The target is a response regulator from Bacillaceae.

Target sequence: MSTEPCVYVIEEEPAHSMLLSYHIEKLGFKVKQFESATAFFSSSPSAVHYVIASDNLSDMDNLTFCTKIKDTYHQAQLLITTTSTKGKTCTSCQDINHIYKPFSIQTLYEVVSNTFKIPVTK

Starting minibinder: SEEEELMEEYRDDILLLRERVLKEGKKLGFTKEEVMRVLSFRIAFLFVIYYKAWYGNGGEYIDPEDEDFQEMVKIILSSLKKAKKKQ

Folding the sequences together gives this model.
Amino acid sequence: MSTEPCVYVIEEEPAHSMLLSYHIEKLGFKVKQFESATAFFSSSPSAVHYVIASDNLSDMDNLTFCTKIKDTYHQAQLLITTTSTKGKTCTSCQDINHIYKPFSIQTLYEVVSNTFKIPVTK
Amino acid sequence: SEEEELMEEYRDDILLLRERVLKEGKKLGFTKEEVMRVLSFRIAFLFVIYYKAWYGNGGEYIDPEDEDFQEMVKIILSSLKKAKKKQ
Repeated sequence: MSTEPCVYVIEEEPAHSMLLSYHIEKLGFKVKQFESATAFFSSSPSAVHYVIASDNLSDMDNLTFCTKIKDTYHQAQLLITTTSTKGKTCTSCQDINHIYKPFSIQTLYEVVSNTFKIPVTK
Repeated sequence: SEEEELMEEYRDDILLLRERVLKEGKKLGFTKEEVMRVLSFRIAFLFVIYYKAWYGNGGEYIDPEDEDFQEMVKIILSSLKKAKKKQ
């Protein structure tokens, strides 16, 4: 899926979800939003390549979420939004990128492009 | 509480956002009730917080002519359009 990639946004806070989804769409991605980890996994998507998710989901801790994504969707590239700089996120999943709140929109574009292998838009 | 203090601190920005989205939403055929269902006072507060943090304008009053603010209004209007389509 190289020409209209879909990013799955898992974020329970509606304002943050809407902001992330809008900006990720501006980068050229199709976006599907989910309010919880349970909602995402229950939808059983057949192909998942790009995921951005909050580390603060109320229904699933971040380590469990990251482990389940990697076990279920081996090739998925995962970006975690976090407020923690102390490494409380999943460290057993070495190929997971993080973006630390608060972040600028420019930082979001750079991190998303680097994580999902898409050039930064000029 | 800490949240209540921030909501009072940003009250003018919160009201500005809600008023602008209501104005633009009415032009698109949305009722006040439809707009306020999506954009409660607390949701508008969260948008203001994210605007200040994400666009690097922390602590400043929002300029209603700022392109980034107008973009945020468009984001909220997009959510209104999705909700209306599900009728």

Every structure and outcome here comes from computer prediction, and none has been tested by experiment.

We begin with the swaps Phe47Gln and Tyr50Arg, which are predicted to diminish binding. In the starting design, both rings of the binder's third helix lie against the target's Ala15 and Leu19, with Phe47 also reaching Met18 and Tyr50 reaching His16. The variant cannot be placed reliably, perhaps because polar groups suit this greasy patch poorly. The starting design remains our template, the best so far, on which each variant is built.

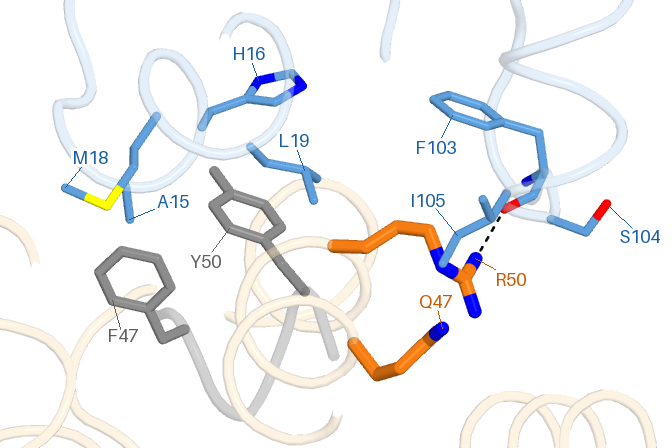
Phe47Gln and Tyr50Arg near target Ala15, His16, Met18 and Leu19, with old side chains gray, new ones orange and target residues blue. Each close-up shows one of several predicted models, with close polar atoms joined by dashes; the text follows the consensus of the predictions, so the two can differ.

Tyr50Leu with Lys74Glu is far superior by the score. Leucine keeps the tyrosine's partners, target Ala15, His16 and Leu19, with less bulk. On the binder's fourth helix, Glu74 meets target Tyr22, where lysine had no lasting contact. Either change could account for the gain, which comes even as binder Phe47 loses touch with Leu19. Both enter the template.

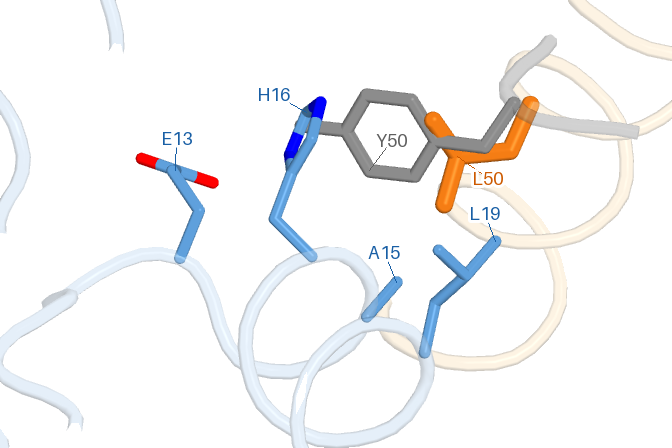
Tyr50Leu beside target Glu13, Ala15, His16 and Leu19.

Next come Val21Ala, Ile43Thr and Leu46His, together predicted to boost binding. Binder position 21 lies off the interface. Residue 43 moves from target Pro14 to Ala15, residue 46 moves from Pro14 to Glu13, and binder Val38 now reaches target Met18. More polar side chains may suit this edge beside a glutamate. We carry all three forward.

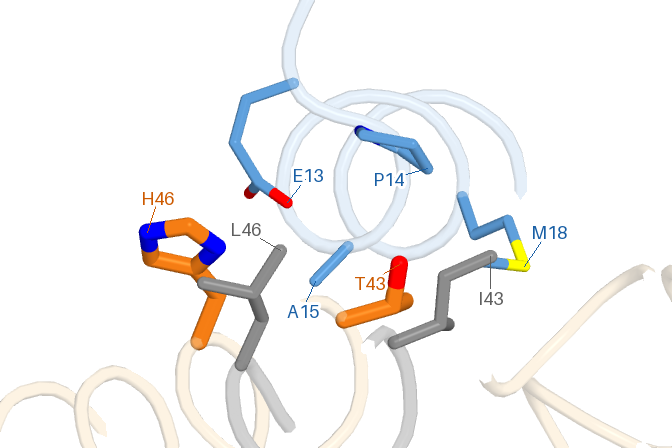
Ile43Thr and Leu46His with target Glu13, Pro14, Ala15 and Met18.

Pairing Phe47Val with Glu71Gly is predicted to diminish binding sharply. Valine still touches target Ala15 but falls short of Met18. Glycine gives up both the glutamate's contact with target Tyr22 and its salt bridge to Lys26, and it may also loosen the helix. The template stays.

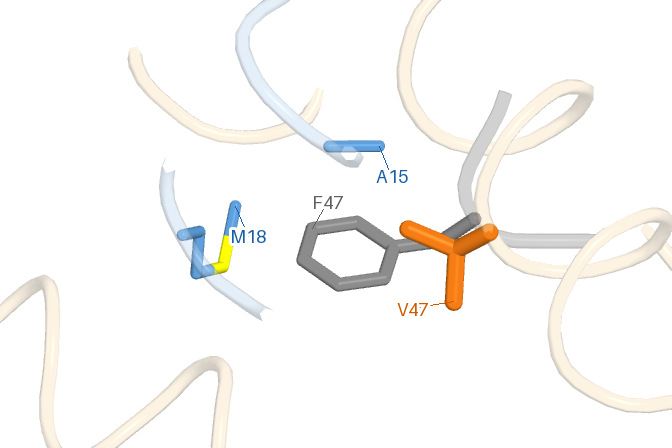
Phe47Val next to target Ala15 and Met18.

A variant carrying Phe47Ile, Leu50Ala and Ser78Glu is inferior by the score. Isoleucine, like valine, misses target Met18. Alanine only grazes Leu19, where leucine covered Ala15, His16 and Leu19. Glu78 does settle against target Tyr22, but the lost nonpolar coverage probably outweighs that, and we keep none of these swaps.

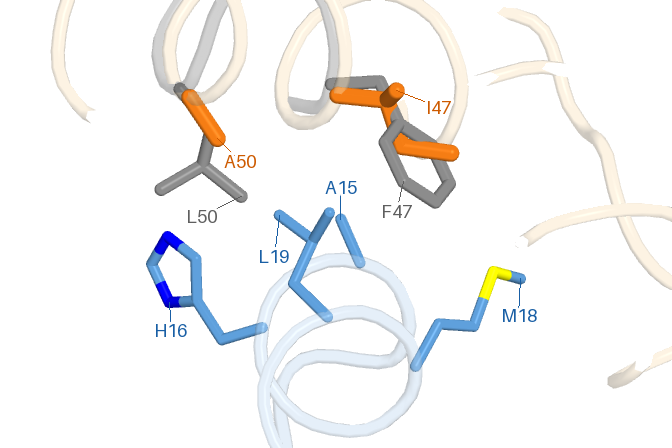
Phe47Ile and Leu50Ala facing target Ala15, His16, Met18 and Leu19.

Now Ser78Glu comes with Ser79Gln, and the prediction is a boost in binding. Glu78 leans on target Tyr22, which serine hardly reached. Gln79 keeps the contact with target Met18 and is long enough to hydrogen-bond to Gln33. Binder Glu71 loses its salt bridge to Lys26, so that bridge seems dispensable. This becomes the template.

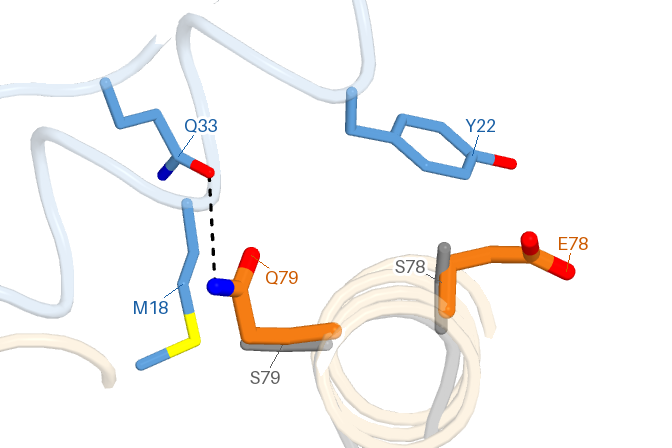
Ser78Glu and Ser79Gln with target Met18, Tyr22 and Gln33.

By the score, Phe47Tyr plus Lys82His is far inferior. Tyrosine trades target Met18 for Leu19, while binder Val38 and Thr43 lose hold of Met18, Pro14 and Ala15. Histidine, shorter and mostly uncharged, gives up the lysine's hydrogen bond to target Ser21 and its salt bridge to Glu25. Both sites could contribute, and the template is unchanged.

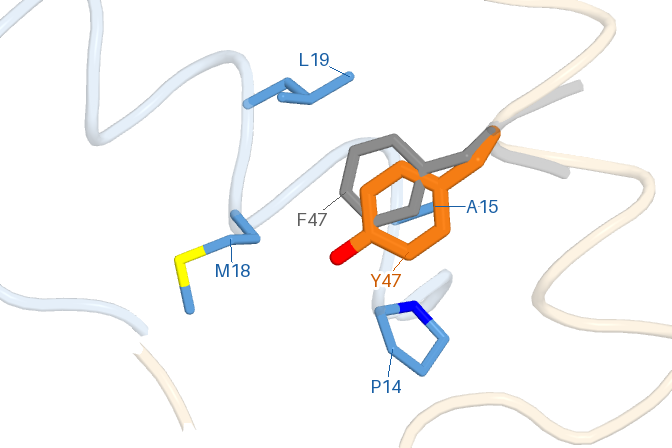
Phe47Tyr among target Pro14, Ala15, Met18 and Leu19.

Combining His46Phe with Phe47Tyr also brings a steep predicted drop in binding. Locally, contacts grow: Phe46 adds target His16 to Glu13, and Tyr47 adds Leu19 to Ala15 and Met18. Yet binder Val38 and Thr43 again come away from the target. The tyrosine's hydroxyl may need room that this snug site lacks. We set the pair aside.

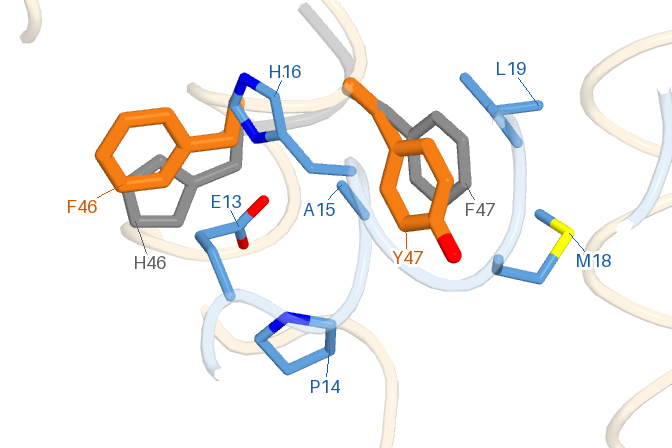
His46Phe and Phe47Tyr with target Glu13, Pro14, Ala15, His16, Met18 and Leu19.

Leu50Ile and Glu78Asn together prove superior by the score. In the template, Leu50 by now touches only target Ala15 and His16, and the differently branched isoleucine recovers Leu19. Asn78 stays on target Tyr22 and hydrogen-bonds to Glu25, a plausibly better partner for an amide than for another acid. Binder Lys82 also gains a hydrogen bond to target Gln33. We adopt both swaps.

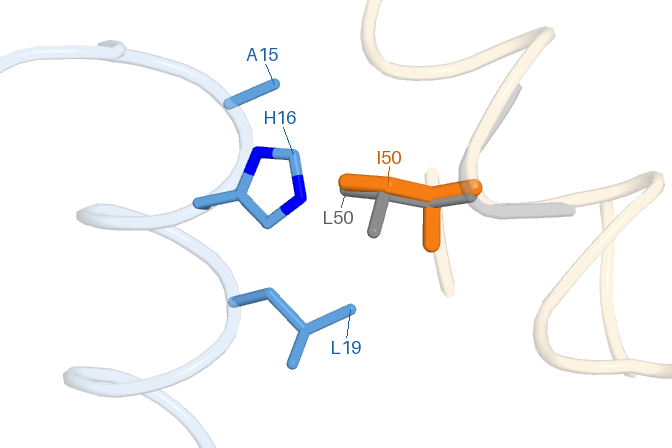
Leu50Ile against target Ala15, His16 and Leu19.

With Trp54Met and Ile75Val, predicted binding is essentially unchanged. The tryptophan spans target His16, Leu19 and the loop from Lys101 to Phe103, whereas methionine touches Leu19, Phe103 and Ile105. Valine keeps the isoleucine's partners, target Met18, Leu19 and Tyr22. Smaller nonpolar residues appear tolerable at both sites, but with no gain the template stands.

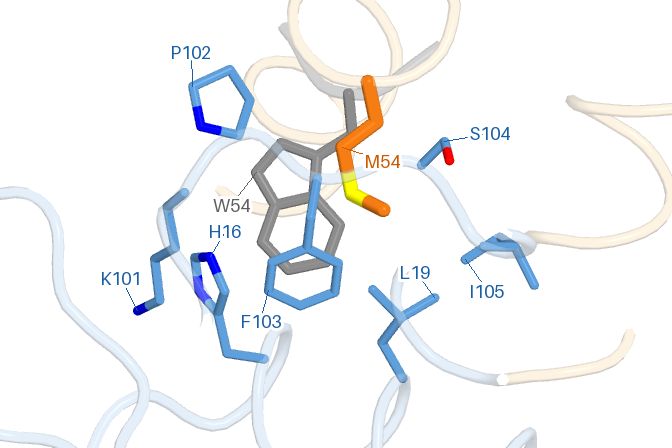
Trp54Met near target His16, Leu19, Lys101, Phe103 and Ile105.

The combination of Phe47Tyr, Glu74Gln and Ile75Val is predicted to diminish binding. Val75 holds the same partners, but Gln74 leaves target Tyr22, and Tyr47 exchanges Met18 for Leu19. The binder shifts, giving Trp54 new contacts with target Leu20, His23 and Ile105 while Val38 and Thr43 detach. That recurring detachment casts suspicion on the tyrosine. We stay with the template.

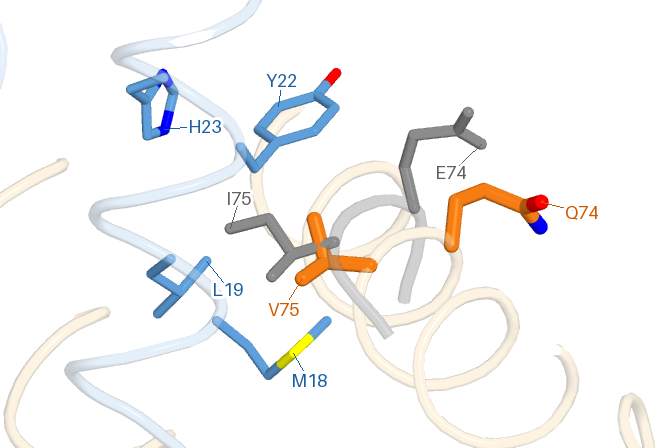
Glu74Gln and Ile75Val with target Met18, Leu19, Tyr22 and His23.

Ile50Leu alongside Tyr61Pro scores as markedly inferior. Leucine retains target Ala15 and His16 but drops Leu19. Position 61, in a binder loop, has no steady contact with the target before or after. Since leucine served in earlier templates, the contacts hardly explain so large a fall, and proline may be disturbing the loop. Neither swap is kept.

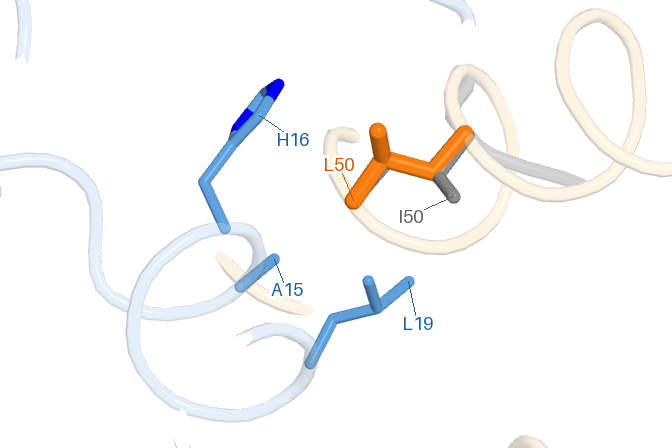
Ile50Leu beside target Ala15, His16 and Leu19.

For Phe47Gln with Glu71Ile, binding is predicted to diminish greatly. Glutamine touches target Ala15 and hydrogen-bonds to its backbone, but abandons Met18. Ile71 merely brushes target Tyr22, on which the glutamate rested. Binder His46 and Glu74 gain hydrogen bonds to Glu13 and Tyr22, yet these apparently cannot replace the lost packing. The template holds.

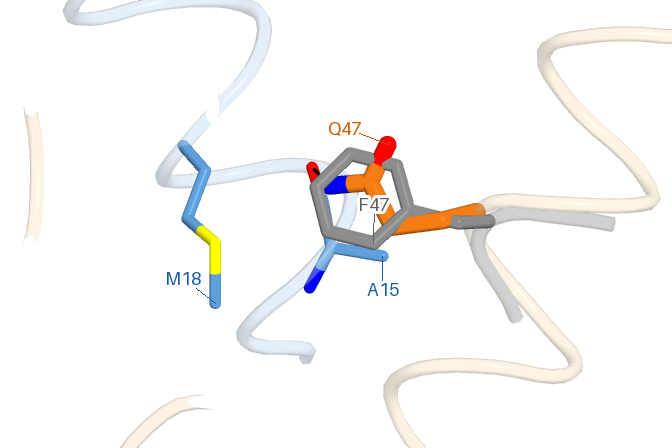
Phe47Gln with target Ala15 and Met18.

Take Phe47Tyr with Glu71Gln, and the result is far inferior by the score. Gln71 stays against target Tyr22 and adds a hydrogen bond to it, which looks harmless. Tyr47, however, trades Met18 for Leu19, the binder moves, and its Val38 and Thr43 let go once more. The tyrosine is the likelier cause, and the variant is dropped.

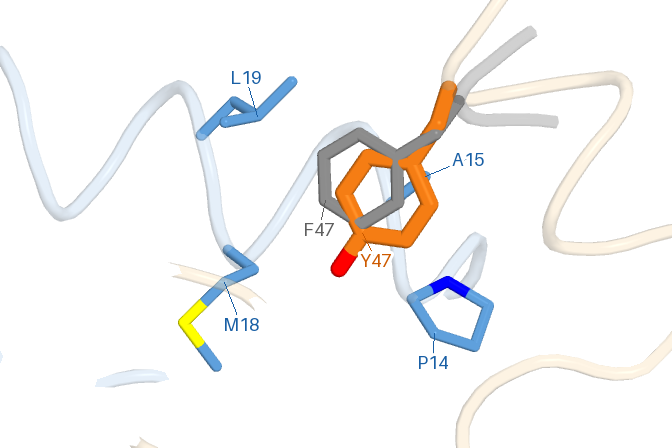
Phe47Tyr near target Pro14, Ala15, Met18 and Leu19.

A large loss of binding is predicted for Ile75Phe and Gln79Leu. No dependable arrangement of the complex emerges, so we can reason only from the old contacts. Ile75 fits among target Met18, Leu19 and Tyr22, where a ring may be too bulky, and leucine cannot reproduce the hydrogen bond from Gln79 to target Gln33. We retain the template.

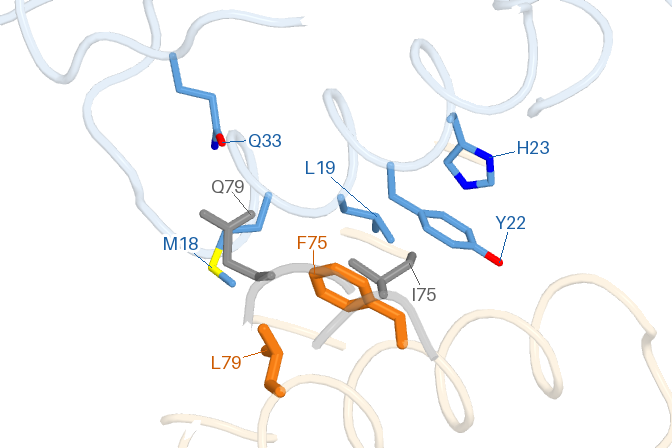
Ile75Phe and Gln79Leu with target Met18, Leu19, Tyr22, His23 and Gln33.

Trp54Ser with Glu71Arg comes out about level by the score. Serine replaces the tryptophan's broad packing with a hydrogen bond to the backbone of target Phe103. Arg71 reaches target Ile105 instead of Tyr22, and binder Ala53 meets Pro102, while Ile50 loses Leu19. The new contacts may offset the lost ones, and the template is left as it is.

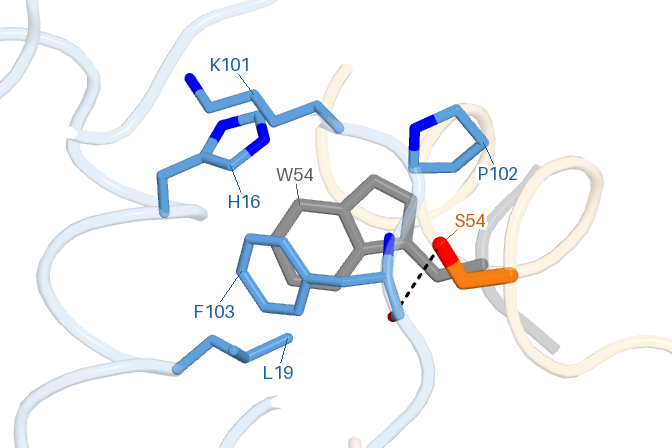
Trp54Ser beside target His16, Leu19, Lys101, Pro102 and Phe103.

The best design overall is therefore the template that took in Leu50Ile and Glu78Asn. It is far superior to the start by the score, and its interface is predicted with confidence. Its net swaps are Val21Ala, Ile43Thr, Leu46His, Tyr50Ile, Lys74Glu, Ser78Asn and Ser79Gln.

Final sequence: SEEEELMEEYRDDILLLRERALKEGKKLGFTKEEVMRVLSFRTAFHFVIIYKAWYGNGGEYIDPEDEDFQEMVEIILNQLKKAKKKQ

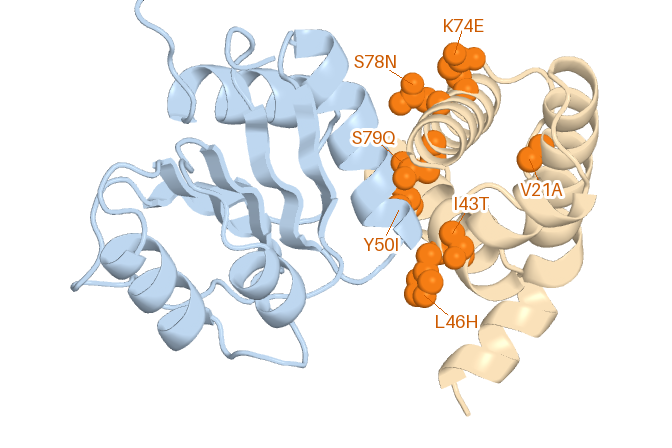
The final complex, with the target pale blue, the binder pale orange and side chains that differ from the start as orange spheres.

So what does this target want? Because swaps always came in groups, each preference is an inference. The predictions favor close nonpolar packing on the target helix bearing Ala15, Met18, Leu19 and Tyr22. On the binder, that means phenylalanine at 47, a branched aliphatic residue at 50, best isoleucine, and isoleucine or valine at 75. Trp54 covers the target's loop around Phe103, although smaller residues matched it in the combinations tried.

Around that core, the predictions favor polar binder residues: Thr43 and His46 by target Pro14 and Glu13, Glu74 on Tyr22, Asn78 and Gln79 bonding to Glu25 and Gln33, and Lys82 pairing with Glu25. They disfavor every replacement tried for Phe47, even tyrosine, along with variants that put alanine or arginine at 50, proline at 61, or phenylalanine at 75 with leucine at 79. Above all, they warn against gaining contacts elsewhere at the cost of the fit around target Ala15 and Met18.